The starting design was a nanobody that lay against a bacterial DUF3806 domain-containing protein, using its three CDR loops and part of its framework.

Target sequence: MVADAKTSAAWIAEALTQSGYKADFSMASLTEIDRFFDEQSANGRAIPSGLLGEQLGSRLFAIGSYVGETLLRHRTGAWVGDDADPQGEINISIRFQKGDTIWPVQRVMRRYQNGREDGLAAYGAAVVSGELG

Starting nanobody: QVQLQESGGGLVQAGGSLRLSCAASGSTFDIDLMGWYRQAPGKQRELVAAIFTGGSSFYANSVKGRFTISRDNAANTVYLQMNSLKPEDTAVYYCNVAKFSDTPPSPSYWGQGTQVTVSS

Here is the predicted structure of the unmutated complex.
Amino acid sequence: MVADAKTSAAWIAEALTQSGYKADFSMASLTEIDRFFDEQSANGRAIPSGLLGEQLGSRLFAIGSYVGETLLRHRTGAWVGDDADPQGEINISIRFQKGDTIWPVQRVMRRYQNGREDGLAAYGAAVVSGELG
Amino acid sequence: QVQLQESGGGLVQAGGSLRLSCAASGSTFDIDLMGWYRQAPGKQRELVAAIFTGGSSFYANSVKGRFTISRDNAANTVYLQMNSLKPEDTAVYYCNVAKFSDTPPSPSYWGQGTQVTVSS
């Protein structure tokens, strides 16, 4: 579970960069991920010939893992997973040193479904500042 | 606060088809994802297919091309059309709903399961 998150983050970062979305694990790259969703989806639907038209579940998990790995490079914490949880990929979390916890895969799924109101750049900034629980 | 009622399981010969149904009731207006999981004897429960409220869906590789998930939003019902069934699809199939959260996730809601048995 945790190793899968790290592996998936690295894989999707390369794929996004090759597709024109600079995914370098910087906080600024979360704006690139928001642009990715703006261009590849609308109102909870993938553009059929786009990069979310196939493998949607695994790609959303990978993007959520990328967001999580980006945040871990900017705020001390660790992935927490449960290999016995049949929804473990959706429910994988990050516990920060301060003791607060986030669910970046769930946030990415909300971004995909709901659009800009659940944006990732503002989310990431709030997480790094310690204002999100 | 979400209740799930599955139906449509049974015994079918390899190559055959079944359609599973799952009706959700209770606090259903904020459901983000509905889906089907399965558990074969001696195995962990695994994702089969899931569908977002907006209609996008995704599938386990083992069922892609053979199974189709759909939903009726007015009826809060999700369906799984299972075609070209194989003995390896034999399992208890569980309906699931999820509500996404940035804070402690809402509880997942599970049905009681429906048995699908595929004979060779």

Residues are numbered sequentially along each chain, not by an antibody scheme. The binder's F52 and F58 rested on a helical surface formed by target L56, G57, L60, M109, Y112 and Q113. In CDR3, D102 paired with target R107 and R110, while framework residues Y37 and W110 met a target loop at P86 and Q87. All structures and effects described here were computed by a structure prediction model, and real binding may differ.

The first step, F to G at binder position 58, greatly reduced predicted binding. This CDR2 ring had lain against target L56 and G57, and without it the nanobody could not be placed reliably. Glycine removes nonpolar surface and loosens the backbone, and either effect may have mattered.

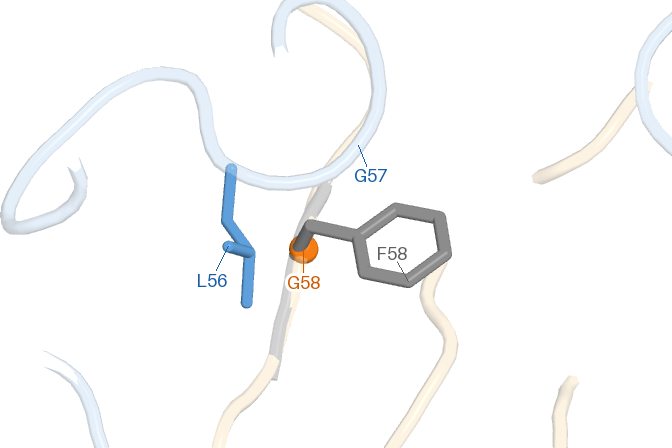
F to G at position 58 beside target L56 and G57, with the old side chain gray, the new residue orange and the target's residues blue. Throughout, dashed lines are the polar contacts of just the one model drawn; the discussion ignores those that don't recur across predictions.

The second step combined D to Y at position 32, S to F at 101 and T to V at 103, and predicted affinity fell steeply. Binder D32 had hydrogen-bonded to target Q113, whereas the other two had little contact. No dependable binding mode remained, but the loss could not be assigned to any one substitution.

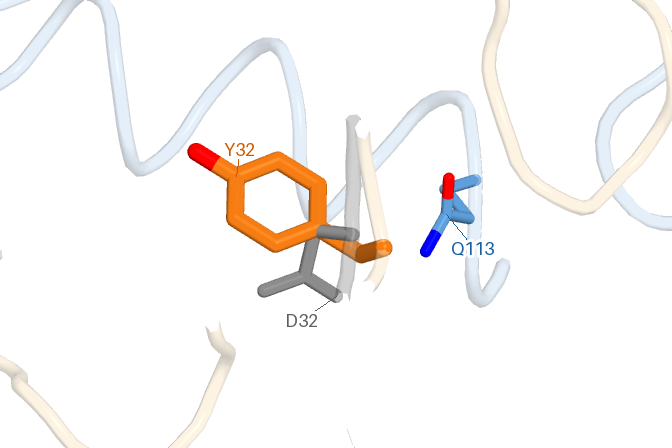
D to Y at position 32, with target Q113.

T to D at position 53 was predicted to weaken binding severely. The threonine had bonded to target Q113 through its backbone, and the variant's placement was uncertain. Aspartate has the same backbone groups, so the likelier difficulty was a charge that is costly to withdraw from water.

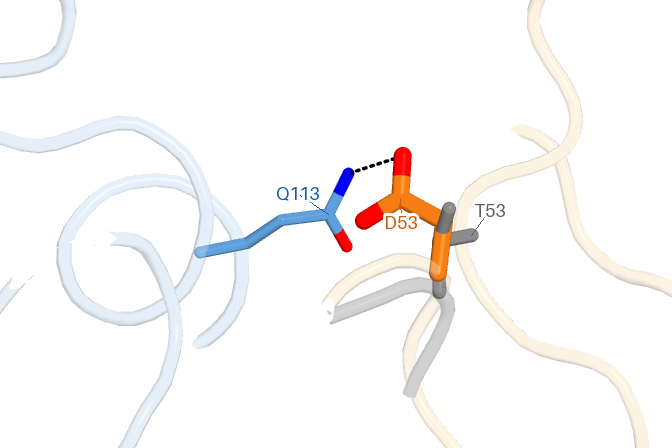
T to D at position 53, with target Q113.

T to P at the same position improved predicted binding and gave a new baseline. The backbone hydrogen bond gave way to packing of the proline ring against target Q113, and binder F100 gained contact with target I90. Proline restricts backbone rotation and may have held CDR2 in a suitable shape.

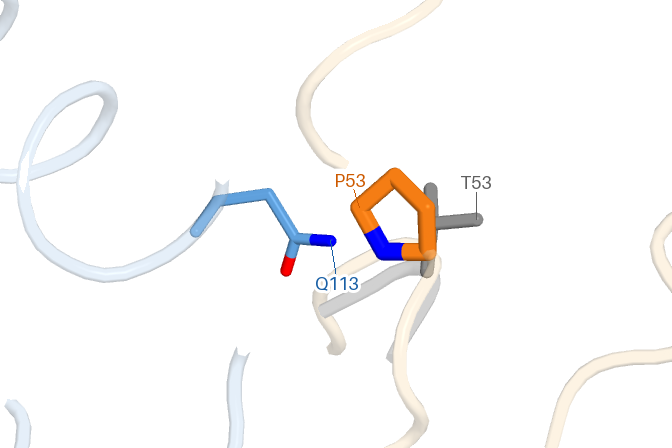
T to P at position 53, with target Q113.

With G to D at position 54, D to L at 102 and T to N at 103, predicted affinity fell far below the baseline. The backbone of binder G54 had bonded to target R45, and binder T103 had only grazed target W103. No convincing complex emerged. Leucine cannot reproduce the salt bridges from D102 to target R107 and R110, a plausible cause, although this step did not isolate it.

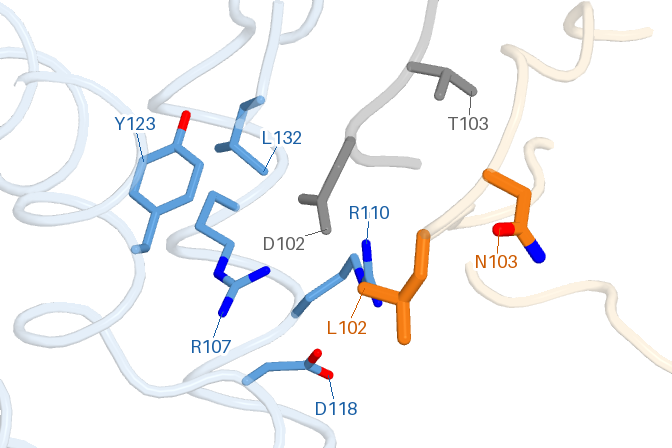
D to L at position 102 and T to N at 103, with target R107, R110, D118, Y123 and L132.

Next, S to E at position 108 sharply reduced predicted binding. The serine had hydrogen-bonded to target Q87, and the variant found no clear seat on the target. Glutamate may have been too long for the site, or repelled by nearby target D85.

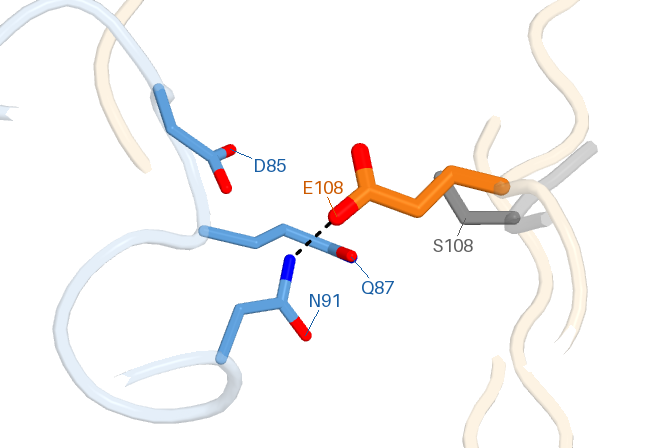
S to E at position 108, with target D85, Q87 and N91.

A to Q at position 98 was predicted to strengthen binding greatly, and it joined the baseline. Alanine had made no consistent contact, whereas glutamine hydrogen-bonded to target Q87 and N91. Its neutral amide, both donor and acceptor, apparently suited polar groups that a methyl could not engage. Binder S101 also gained a backbone bond to target Q106, while binder F100 lost contact with target I90.

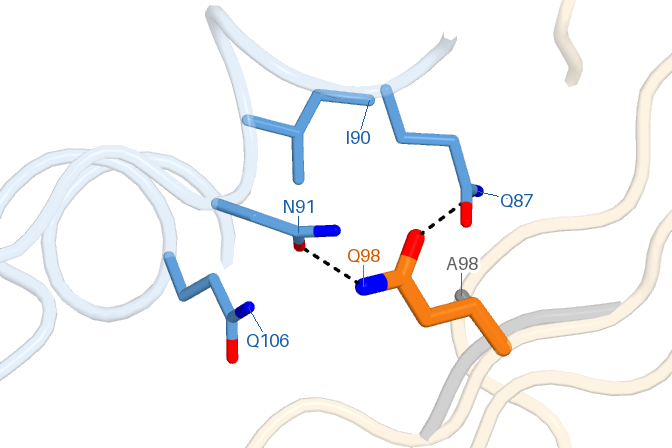
A to Q at position 98, with target Q87, I90, N91 and Q106.

After P to W at position 104, predicted affinity fell sharply. Proline had nestled against target T101 and W103, but tryptophan found no lasting partner. The nanobody shifted, and its Y37 lost the hydrogen bond to target Q87, suggesting that the bulky ring did not fit the original arrangement.

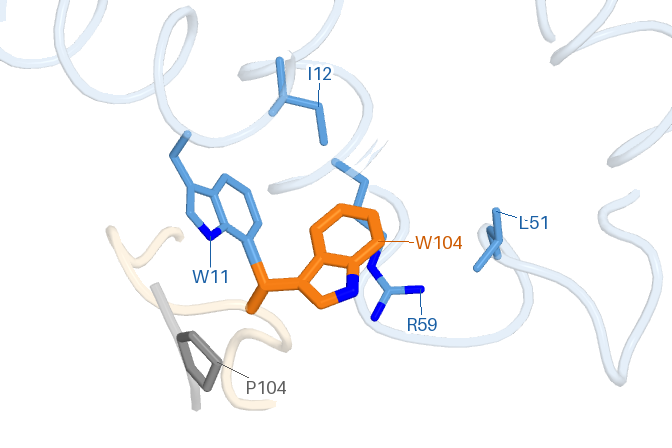
P to W at position 104, with target W11, I12, L51 and R59.

The following step made S to A at position 57, F to L at 100 and P to K at 104. Predicted binding was improved, and all three entered the baseline. Leucine kept the contacts with target Q106, M109 and R110, while alanine and lysine only brushed target L56 and W103, respectively. Binder L33 now met target M109, and binder D102 settled against target R107 and Y123 but lost its salt bridge to R110. The surfaces may have fitted more closely, though no single substitution could be credited.

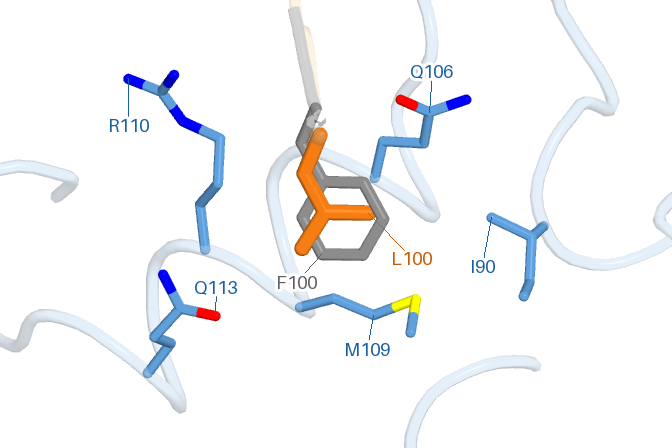
F to L at position 100, with target I90, Q106, M109, R110 and Q113.

S to N at position 101 left predicted binding essentially unchanged and was not retained. The bond to target Q106 persisted, presumably because it came from the backbone. Contacts gained elsewhere, including a restored salt bridge between binder D102 and target R110, brought no evident benefit.

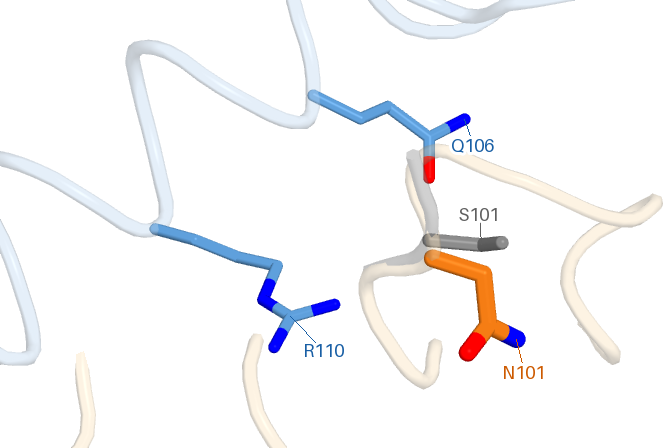
S to N at position 101, with target Q106 and R110.

G to L at position 54 made little difference to predicted affinity, so the baseline stood. The backbone hydrogen bond to target R45 survived, and the added side chain seemed to be accommodated without contributing.

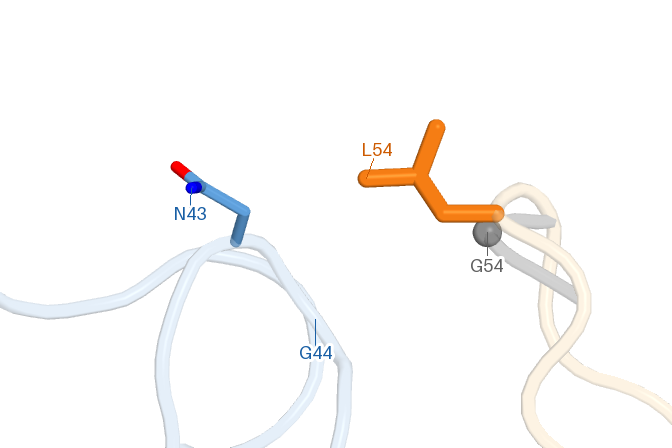
G to L at position 54, with target N43 and G44.

Together, S to Y at position 101, T to H at 103 and S to T at 108 left predicted binding about level, and none was kept. Tyrosine preserved the backbone bond to target Q106. Position 103 lost its packing against target L132 and position 108 its hydrogen bond to target Q87, while binder F58 gained contact with target L56. The lost contacts were apparently either minor or offset.

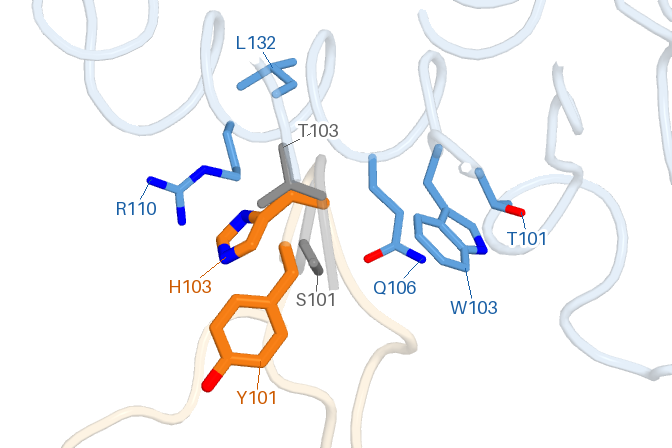
S to Y at position 101 and T to H at 103, with target T101, W103, Q106, R110 and L132.

Combining S to V at position 56, L to M at 100 and S to Y at 101 was predicted to weaken binding greatly, leaving the complex poorly defined. Tyrosine at 101 had just been tolerated, which pointed toward the other substitutions. Valine lacks the hydroxyl with which binder S56 had bonded to target Y112, and methionine may have fitted less well against target Q106, M109 and R110.

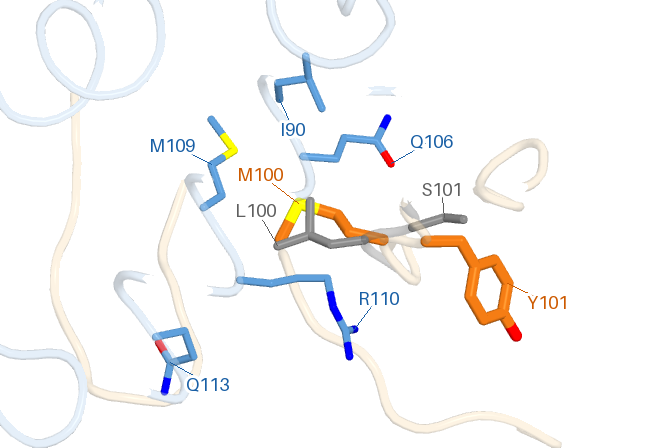
L to M at position 100 and S to Y at 101, with target I90, Q106, M109, R110 and Q113.

Another step brought G to F at position 54, F to L at 58 and N to L at 96, and predicted affinity fell steeply. Position 54 kept its backbone bond to target R45. Binder L58 touched target L56 and G57 but no longer M109. Binder L96 lay against target Q87 without asparagine's hydrogen bond, and binder Y37 lost its bond to Q87 too. Depriving that amide of polar partners may have been costly, as may removing the ring at 58.

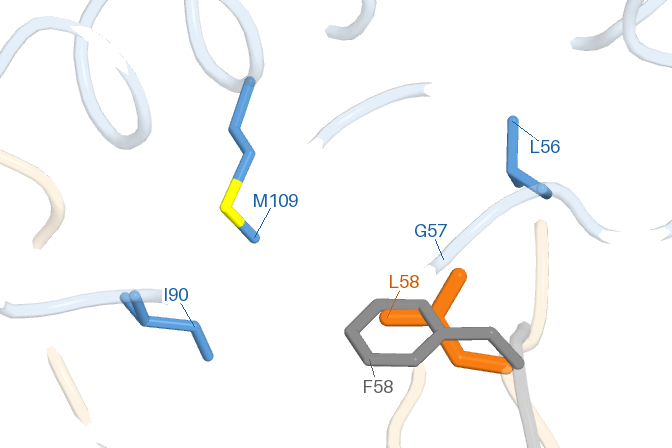
F to L at position 58, with target L56, G57, I90 and M109.

With G to R at position 55, predicted binding was about the same, and the baseline was kept. Glycine had skimmed target R45, while arginine made no persistent contact and probably faced the solvent.

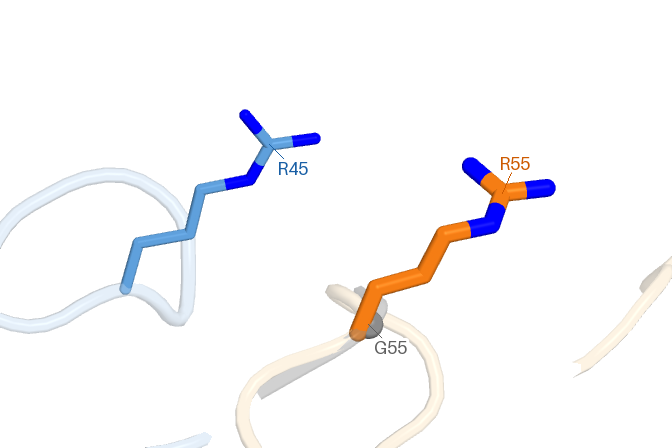
G to R at position 55, with target R45.

The best design carried T to P at position 53, S to A at 57, A to Q at 98, F to L at 100 and P to K at 104. Its predicted binding was greatly improved over the start, and its interface was modelled with confidence.

Final nanobody: QVQLQESGGGLVQAGGSLRLSCAASGSTFDIDLMGWYRQAPGKQRELVAAIFPGGSAFYANSVKGRFTISRDNAANTVYLQMNSLKPEDTAVYYCNVQKLSDTKPSPSYWGQGTQVTVSS

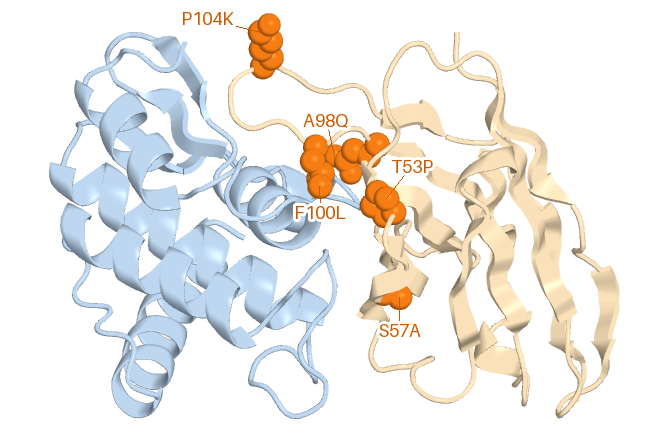
The final complex, with the target pale blue, the binder pale orange and side chains that differ from the start as orange spheres.

The predictions favored a binder that surrounded target Q87 with neutral hydrogen-bonding groups at Y37, N96, S108 and especially Q98, which also reached target N91. Against the target's helices, they favored aromatic F58 alongside the unvaried F52, proline at 53 and, on evidence from combined substitutions, a hydrophobic residue such as leucine at 100. Binder D32, S56 and D102 supplied polar partners for target Q113, Y112 and R107, respectively, and seemed worth preserving, although each was changed only in company. Binder positions 54 and 101 bonded through the backbone and, like 55, accepted some larger side chains. The predictions disfavored acidic residues at 53 or 108, tryptophan at 104, loss of the ring at 58 and, less certainly, nonpolar replacements for the binder's polar contacts.